# An antibody Fv against a charged helical face of DicC

The site on the DNA-binding transcriptional regulator DicC poses a mixed chemical problem. Its helices set acidic and basic side chains beside small hydrophobic patches, and a short loop runs between helical segments. A binder must cover the nonpolar surface while compensating the polar groups it removes from water.

Target sequence: MLKEDIAFIDDLGGTVSVAKACEITKGAVSQWRKNGIPKAQLKFLSLKFPIQYQQIYGDIELAEKSATESSGSPKPD

Starting antibody Fv: VH: EVQLVQSGAEVKKPGSSVKVSCKASGGDFSYDKISWVRQAPGQGLEWMGGIYPLFGKGNYAQKFQGRVTITADESTSTAYMELSSLRSEDTAVYYCARLGQVSDDDSMVFDSWGQGTLVTVSS VL: NFMLTQPHSVSESPGKTVTISCTRSSGSIGDEDVYWYQQRPGSAPTTVIYRNDKRPSGVPDRFSGSIDSSSNSASLTISGLKTEDEADYYCQSYDVSNAIVVFGGGTKLTVL

Backbone model:
């Protein structure tokens, strides 16, 4: 997921733009390029920028859904 | 340094399709966003769409939705733009361009452009 | 969606200063960064300003960019005009919410 996270940051305008959107420091976003985007911030960014999110992560989510559904029975909520 | 080399000029009839290629060298093609921008004679630049090659999904300007398909082949480091149902107003130079970082600033700009491909649509 | 509007043409004498405007039709010009490209006849565009007011390496410091919130516009200013500055100039911004790229209509600069 690190390569996807880096591409997402870049598609949103880079480190400075993402820092502005999340109201955090540029240094924090620079650490995300090394460590990945924290789950809470990725959720926030996915809701704010759904087009870019689906373009980068959409196939991963589809593959994960198919894997959980391939058990052959409906799963409880 | 990234270089983008496009396929040669084409002459097409109205109602046909054209597919323009853009071969990249340098950079990390799978993660470099490739956009397509056209320019009709004497007119301005018009963004058509783009793709991240690894992720495989094109994103398109609304004007071209349904007529344009942008694809990429990672094995040849080549992006493609196909425009269907051609009209005379589609006569233009078609550029591919890469979204890249500018220096240490992490700013993203169209920093590499192909040489352009003239597509002429005439009856 | 928004549009970026530029004058169709501007002209000025060598050694003088010219300013090319780029007005955003809706939303705030400050919402997204503005980029400027120079295009010579028969050539692909090249970047002269990125992120509102920054110059790439190799672009002379007589090129400058600015943002004006009150007119909702960006400006490219070229001082000490030279004949080689004669080109078409485009502003560009991102509509990040819709994931689209927006170019201005372009301005032909003539150096007389």
């Amino acid at each position: 997921m690190l390569k996807e996270d880096i591409a997402f940051i870049d598609d949103l305008g880079g480190t400075v733009s993402v820092a502005k959107a999340c109201e955090i420091t540029k240094g924090a976003v620079s650490q995300w390029r090394k460590n990945g985007i924290p789950k809470a911030q990725l959720k926030f960014l996915s809701l704010k920028f759904p087009i870019q999110y689906q373009q980068i992560y959409g196939d991963i989510e589809l593959a994960e859904k198919s894997a959980t559904e391939s058990s052959g029975s409906p799963k409880p909520d | 340094e990234v270089q983008l080399v496009q396929s040669g000029a084409e002459v097409k009839k109205p109602g046909s399709s054209v597919k323009v290629s853009c071969k990249a060298s340098g950079g990390d093609f799978s993660y470099d966003k490739i956009s397509w921008v056209r320019q009709a004679p004497g007119q301005g630049l018009e963004w058509m769409g783009g793709i991240y090659p690894l992720f495989g999904k094109g994103n398109y300007a609304q004007k071209f939705q349904g007529r344009v398909t942008i694809t990429a082949d990672e094995s040849t480091s080549t992006a493609y733009m196909e425009l269907s149902s051609l009209r005379s107003e589609d006569t233009a130079v078609y550029y591919c361009a890469r979204l890249g970082q500018v220096s240490d600033d992490d700013s993203m700009v169209f920093d590499s452009w192909g040489q352009g491909t003239l597509v002429t649509v005439s009856s | 969606n928004f549009m970026l509007t530029q004058p169709h043409s501007v002209s000025e004498s060598p050694g003088k200063t010219v300013t090319i405007s780029c007005t955003r039709s809706s939303g705030s010009i400050g919402d997204e960064d503005v980029y400027w490209y120079q295009q010579r006849p028969g050539s692909a565009p090249t970047t002269v300003i990125y992120r509102n007011d920054k110059r790439p390496s190799g672009v002379p410091d007589r090129f400058s960019g600015s943002i004006d919130s009150s007119s909702n516009s960006a400006s490219l200013t070229i001082s000490g005009l030279k004949t080689e500055d004669e080109a078409d100039y485009y502003c560009q911004s991102y509509d990040v919410s819709n994931a689209i790229v927006v170019f201005g209509g372009g301005t032909k600069l003539t150096v007389l």

All structures here are predicted, and every binding outcome is computed from their interfaces rather than measured. Residues are numbered sequentially along each chain, without an antibody numbering scheme. Each round modifies the incumbent, the best design so far.

## CDR-H3 and CDR-L3

In round 1, heavy-chain Met108Leu ranks lower than the starting design. The methionine rests against target Asp10, whereas the leucine variant cannot be placed reliably on the target. A flexible, unbranched side chain may fit this space more easily.

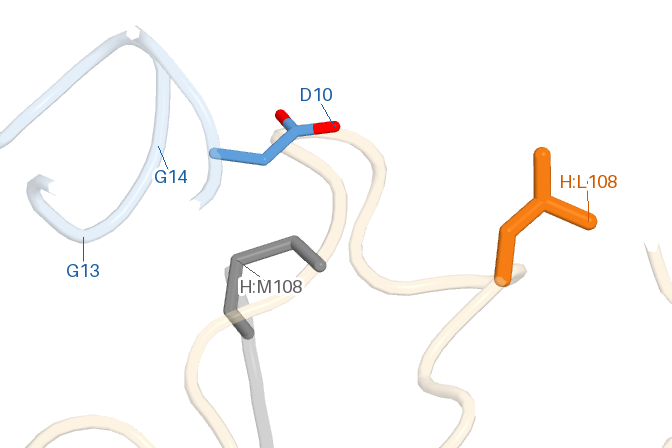
Heavy-chain Met108Leu is overlaid on the earlier pose near target Asp10, Gly13 and Gly14, with the old side chain gray, the new one orange and the target blue. Only one of the repeated predictions is pictured each time, with dashes for its possible hydrogen bonds; the text goes by what most predictions agree on, which may be fewer bonds.

Round 2, light-chain Ser97Asn, leaves predicted binding about the same. Serine grazes target Ile51, and asparagine also brushes Phe49. A hydrogen bond appears between heavy-chain Gln101 and target Arg33 without evident benefit, and serine stays.

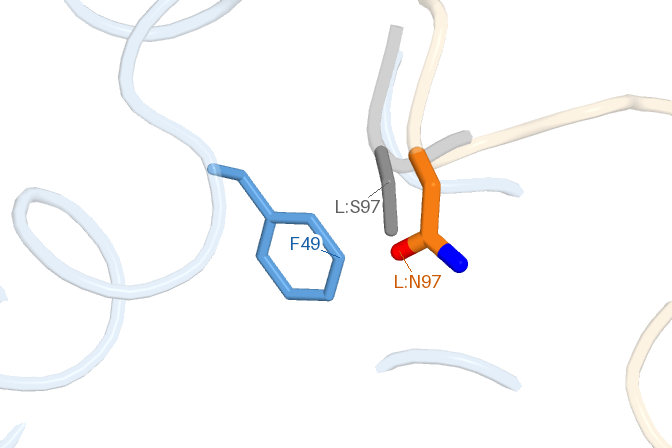
Light-chain Ser97Asn is shown beside target Phe49.

## CDR-H2 and the helical face

Heavy-chain Phe55Ser, in round 3, ranks level with the incumbent. The ring's contacts with target Glu4 and Ile56 give way to a hydrogen bond with the Gln55 backbone. The pose shifts: heavy-chain Lys57 meets target Gln54, while heavy-chain Asp106 and Met108 lose their links to target Thr15 and Asp10. Gains and losses may cancel, and phenylalanine is retained.

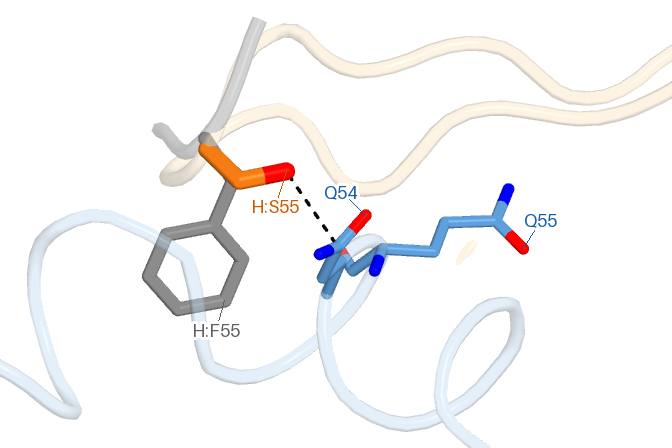
Heavy-chain Phe55Ser appears with target Gln54 and Gln55, the old binder overlaid on the new pose.

Round 4 combines heavy-chain Lys57Leu with light-chain Ala99Met and is expected to hurt. The lysine forms a salt bridge to target Asp59 and a backbone hydrogen bond to Gln55, while the alanine lies against target Ile51 and Gln52. The variant has no dependable modelled arrangement, so lost charge and added bulk both remain possible causes.

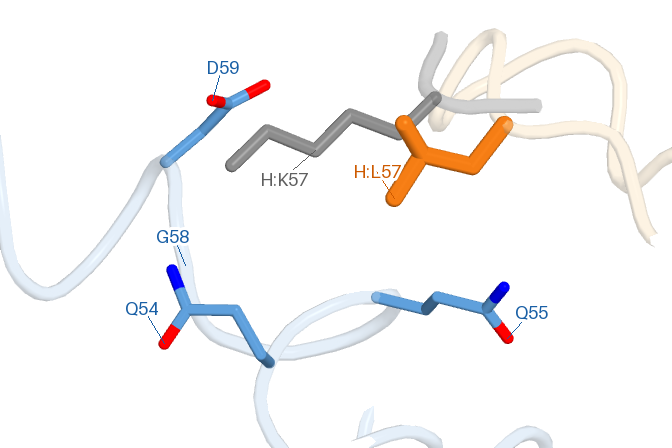
Heavy-chain Lys57Leu is drawn with target Gln54, Gln55 and Asp59.

Predicted binding is weaker with heavy-chain Tyr52Leu in round 5. Tyrosine covers target Ala7, Asp11 and Ile56 and hydrogen-bonds to Asp11. The variant's placement is uncertain, but leucine plausibly lacks the reach and polar tip that suit this spot.

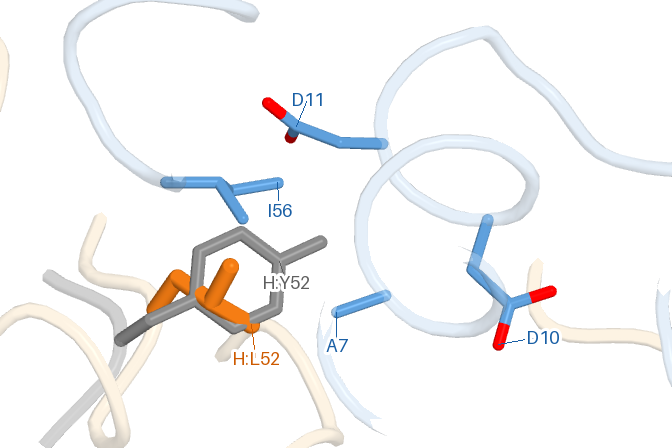
Heavy-chain Tyr52Leu sits among target Ala7, Asp10, Asp11 and Ile56.

## CDR-H3 and the target's glycine loop

In round 6, heavy-chain Ser107Gly ranks far higher and becomes the incumbent. Serine has no consistent partner, but glycine makes a backbone-to-backbone hydrogen bond with target Gly13. Heavy-chain Asp104 gains a similar bond to target Thr15, along with packing and a salt bridge at Arg33, although heavy-chain Asp106 loses its hydrogen bond to Thr15. Glycine allows backbone angles that other residues disfavor, which probably lets the loop settle against the target.

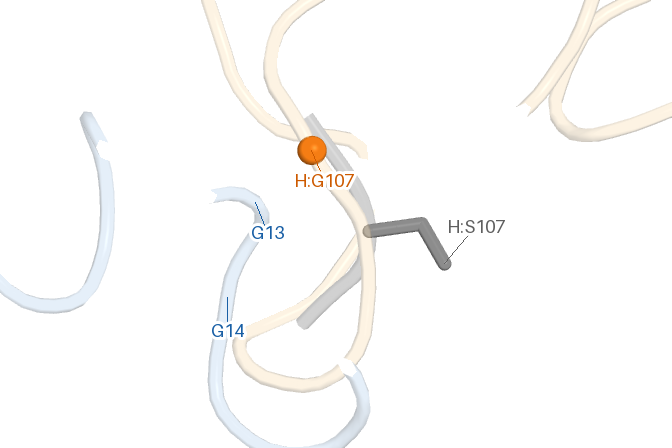
Heavy-chain Ser107Gly is shown next to target Gly13 and Gly14.

Round 7, heavy-chain Asp105Ile, is predicted to destabilize the complex. Aspartate lies against target Val16 and Lys26, pairing backbones with the former and charges with the latter. Isoleucine only skims target Arg33 in a shifted pose, and heavy-chain Asp104 loses its recent contacts. Gains elsewhere, including a salt bridge from light-chain Asp31 to target Lys20, do not compensate. The aspartate appears to anchor the loop.

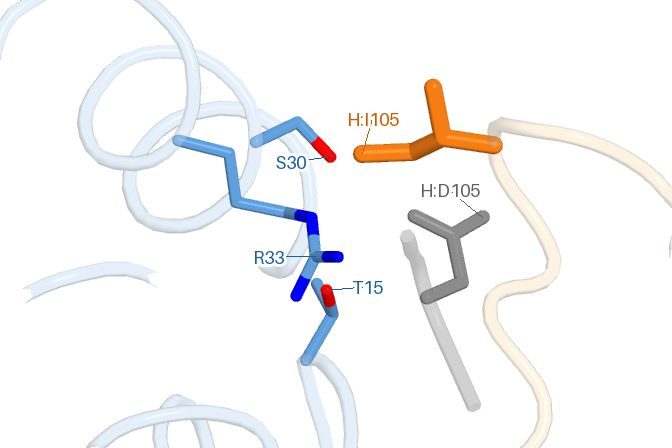
Heavy-chain Asp105Ile appears with target Thr15, Ser30 and Arg33, the old binder overlaid on the new pose.

## Along the target helix from Ile51 to Gln55

With heavy-chain Gly58Phe in round 8, predicted binding is much weaker. Glycine makes only glancing contact with target Gln55, and the variant yields no trustworthy complex. The ring may crowd its neighbors or distort the loop, though the contacts cannot establish either.

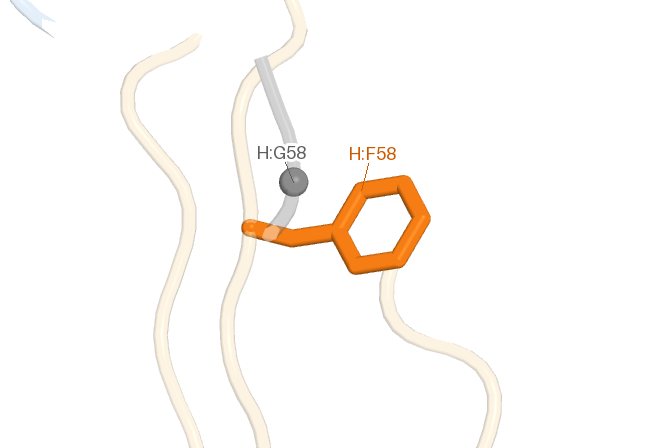
Heavy-chain Gly58Phe is shown with no target residue close enough to draw.

Light-chain Ala99Tyr ranks far lower in round 9. Alanine's methyl group fits against target Ile51 and Gln52, and with tyrosine the binding mode becomes uncertain. Limited room is a reasonable inference, consistent with the methionine tried here in round 4.

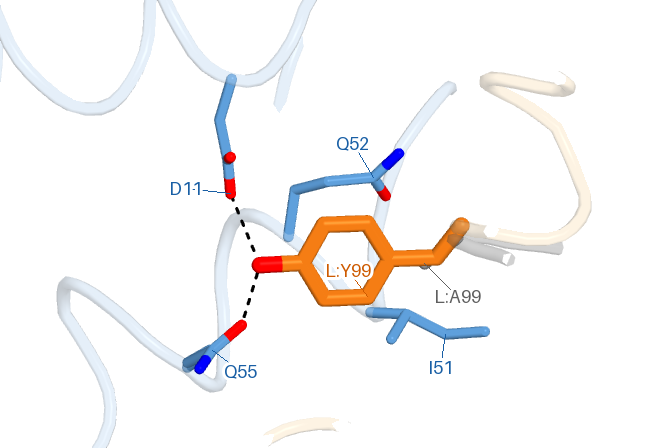
Light-chain Ala99Tyr is drawn with target Asp11, Ile51, Gln52 and Gln55.

## Heavy-chain loops around the target's first helix

Round 10 pairs heavy-chain Tyr31Asp with heavy-chain Met108Ile and is expected to hurt considerably. Position 31 trades packing and a hydrogen bond at target Lys3 for a salt bridge, while isoleucine keeps methionine's contact with target Asp10. However, heavy-chain Asp104 loses its salt bridge, Asp105 its packing against target Val16, and Gly107 its bond to target Gly13. Branching at position 108 may disturb CDR-H3, but neither replacement is tested alone.

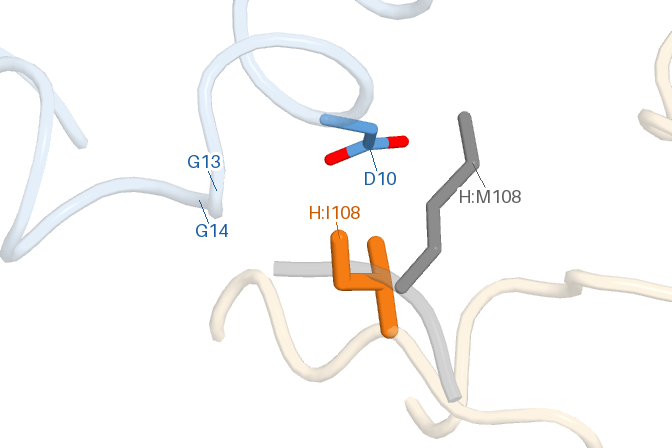
Heavy-chain Met108Ile appears with target Asp10, Gly13 and Gly14, the old binder overlaid on the new pose.

In round 11, heavy-chain Tyr31Ser and Asp32Pro together are predicted to stabilize the complex, and both enter the incumbent. Tyrosine's contacts with target Lys3 disappear, and position 32 has no regular target partner before or after. The contacts do not explain the gain. Proline might stiffen CDR-H1 favorably, but the credit belongs to the pair.

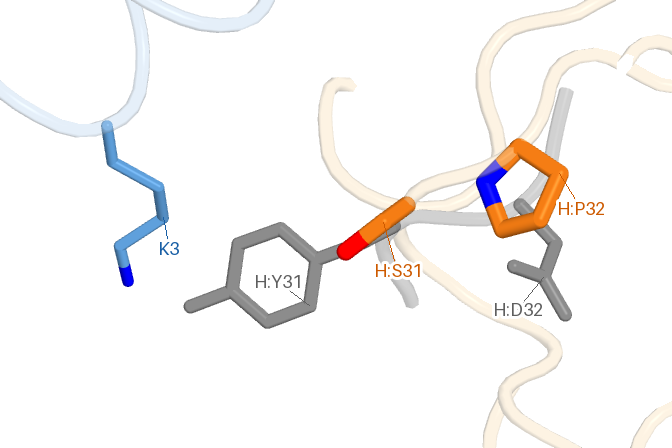
Heavy-chain Tyr31Ser and Asp32Pro are shown near target Lys3.

Heavy-chain Asp106Gln ranks lower in round 12. Aspartate brushes target Gly13 and Gly14, whereas glutamine holds no lasting contact. So little direct contact changes that the short acidic side chain may matter mainly for loop shape.

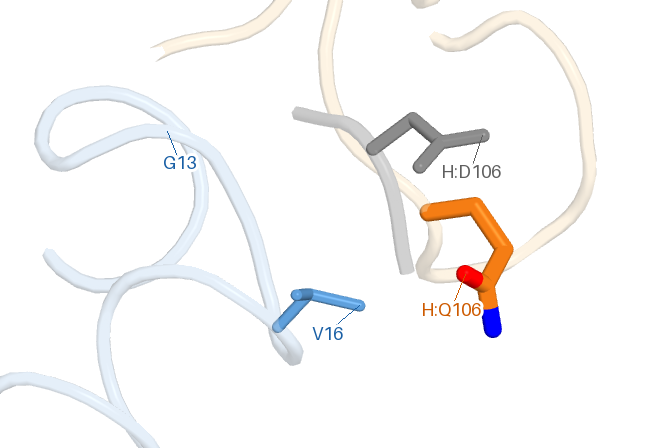
Heavy-chain Asp106Gln is drawn beside target Gly13 and Val16.

Round 13 brings heavy-chain Phe55His, and predicted binding is weaker. Phenylalanine covers target Glu4, Ala7 and Ile56; histidine hydrogen-bonds to Glu4 and exchanges the other contacts for Asp59 and Ile60. Neighboring hydrogen bonds rearrange, and heavy-chain Asp105 loses packing against target Lys26. Since serine is tolerated in round 3, on an earlier incumbent, polarity alone is an insufficient explanation.

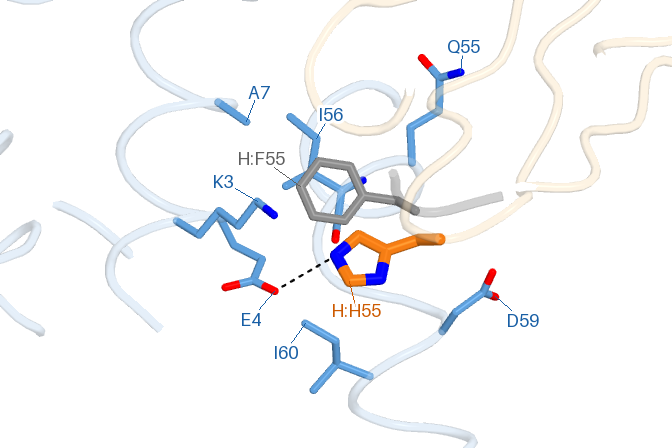
Heavy-chain Phe55His sits among target Glu4, Ala7, Ile56, Asp59 and Ile60.

## CDR-L3 beside target Ile51

Light-chain Asn98Arg makes no appreciable difference to the ranking in round 14 and is not kept. Both side chains merely graze target Ile51, suggesting a peripheral position where the added charge finds no partner.

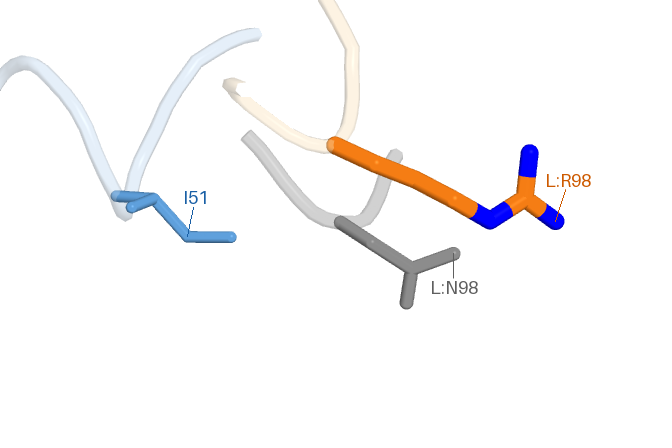
Light-chain Asn98Arg is shown with target Ile51.

## CDR-H2 and CDR-H3 across the helices

Round 15, heavy-chain Tyr52Val with heavy-chain Met108Tyr, is predicted to destabilize the complex greatly. The original tyrosine hydrogen-bonds to the target Ala7 backbone and lies across Asp11, Gln55 and Ile56, and valine keeps none of this. At position 108, contact with target Asp10 becomes marginal. Heavy-chain Asp105 also loses a hydrogen bond to target Thr15 and packing against Lys26. Either replacement could contribute.

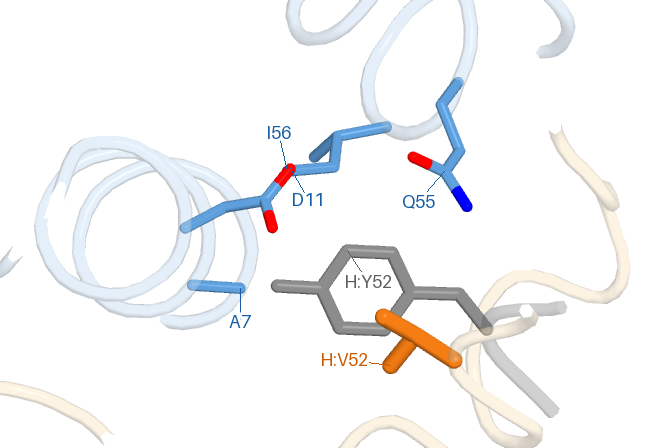
Heavy-chain Tyr52Val is drawn with target Ala7, Asp11, Gln55 and Ile56.

Heavy-chain Leu54Ile, in round 16, is expected to help and joins the incumbent. Leucine scarcely reaches target Lys3, whereas isoleucine settles against it, as heavy-chain Phe55 now does too. Heavy-chain Lys33 gains a hydrogen bond to target Gln55, and heavy-chain Tyr52 switches its bond from the target Ala7 backbone to Asp11. Branching nearer the backbone may better fit the hydrocarbon stem of the target lysine.

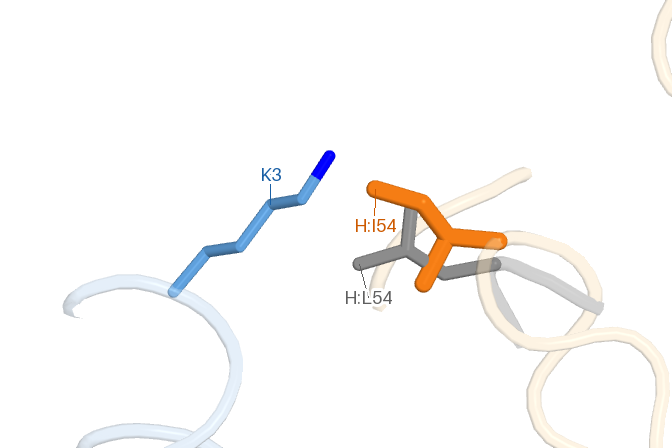
Heavy-chain Leu54Ile is shown beside target Lys3.

In round 17, heavy-chain Phe55Val plus heavy-chain Asp106Glu ranks lower. Valine retains contact with target Lys3, Glu4 and Ala7 but misses Ile56, and glutamate skims target Val16 instead of the glycines. As the pose shifts, heavy-chain Lys33, Tyr52 and Lys57 lose interactions with target Gln55, and new contacts from heavy-chain Tyr52 and Asn59 apparently fall short. The effects of the two replacements cannot be separated.

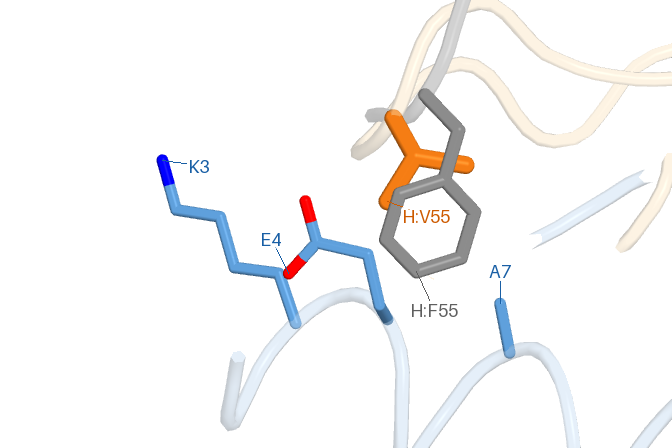
Heavy-chain Phe55Val appears with target Lys3, Glu4 and Ala7, the old binder overlaid on the new pose.

Predicted binding is essentially unchanged by heavy-chain Tyr52Arg in round 18, so tyrosine stays. Arginine meets target Ala7 and replaces the hydrogen bond to Asp11 with a salt bridge. This may offset the loss of the ring's packing, of neighboring hydrogen bonds to target Gln55, and of the contact between heavy-chain Phe55 and target Lys3.

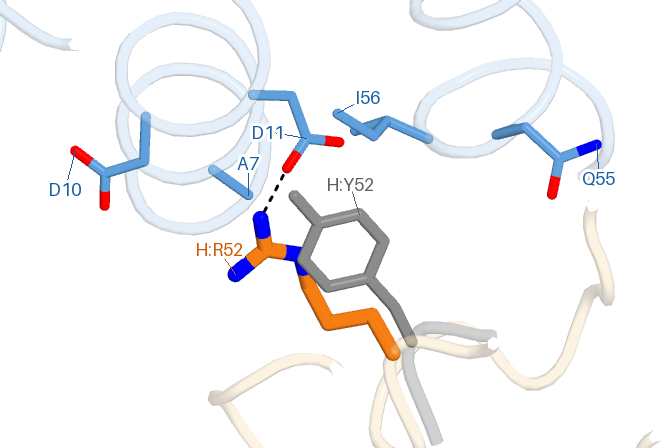
Heavy-chain Tyr52Arg sits among target Ala7, Asp10, Asp11, Gln55 and Ile56.

## The whole interface

The best design is the round 16 variant, carrying heavy-chain Tyr31Ser, Asp32Pro, Leu54Ile and Ser107Gly with an unchanged light chain. It ranks far higher than the start, and its interface is predicted with moderate confidence.

Final design: VH: EVQLVQSGAEVKKPGSSVKVSCKASGGDFSSPKISWVRQAPGQGLEWMGGIYPIFGKGNYAQKFQGRVTITADESTSTAYMELSSLRSEDTAVYYCARLGQVSDDDGMVFDSWGQGTLVTVSS VL: NFMLTQPHSVSESPGKTVTISCTRSSGSIGDEDVYWYQQRPGSAPTTVIYRNDKRPSGVPDRFSGSIDSSSNSASLTISGLKTEDEADYYCQSYDVSNAIVVFGGGTKLTVL

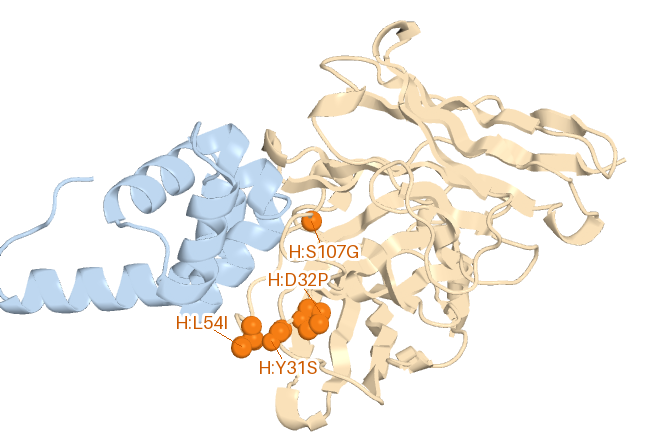
The final complex shows the target in pale blue and the binder in pale orange, with side chains that differ from the start as orange spheres.

The predictions favor a CDR-H3 that pairs its backbone with the target stretch from Gly13 to Val16. That means glycine at heavy-chain 107, with aspartates at 104 and 105 facing target Arg33 and Lys26. Heavy-chain Asp106 and the unbranched Met108 are preferred to the alternatives tried.

On the helices, the predictions favor a long hydrogen-bond donor, tyrosine or arginine, at heavy-chain 52, joining heavy-chain Lys33 at target Asp11. Isoleucine suits heavy-chain 54, and the serine and proline pair suits 31 and 32. Heavy-chain Phe55 spans the helices, although a ring is not clearly essential, and heavy-chain Lys57 meets target Asp59. Light-chain Val96 and Ala99 supply compact nonpolar contacts around target Phe49 and Ile51.

The modelled results argue against bulky side chains at heavy-chain 58 and light-chain 99, aliphatic ones at heavy-chain 52 and 105, and changes that gain a local polar bond while loosening CDR-H3.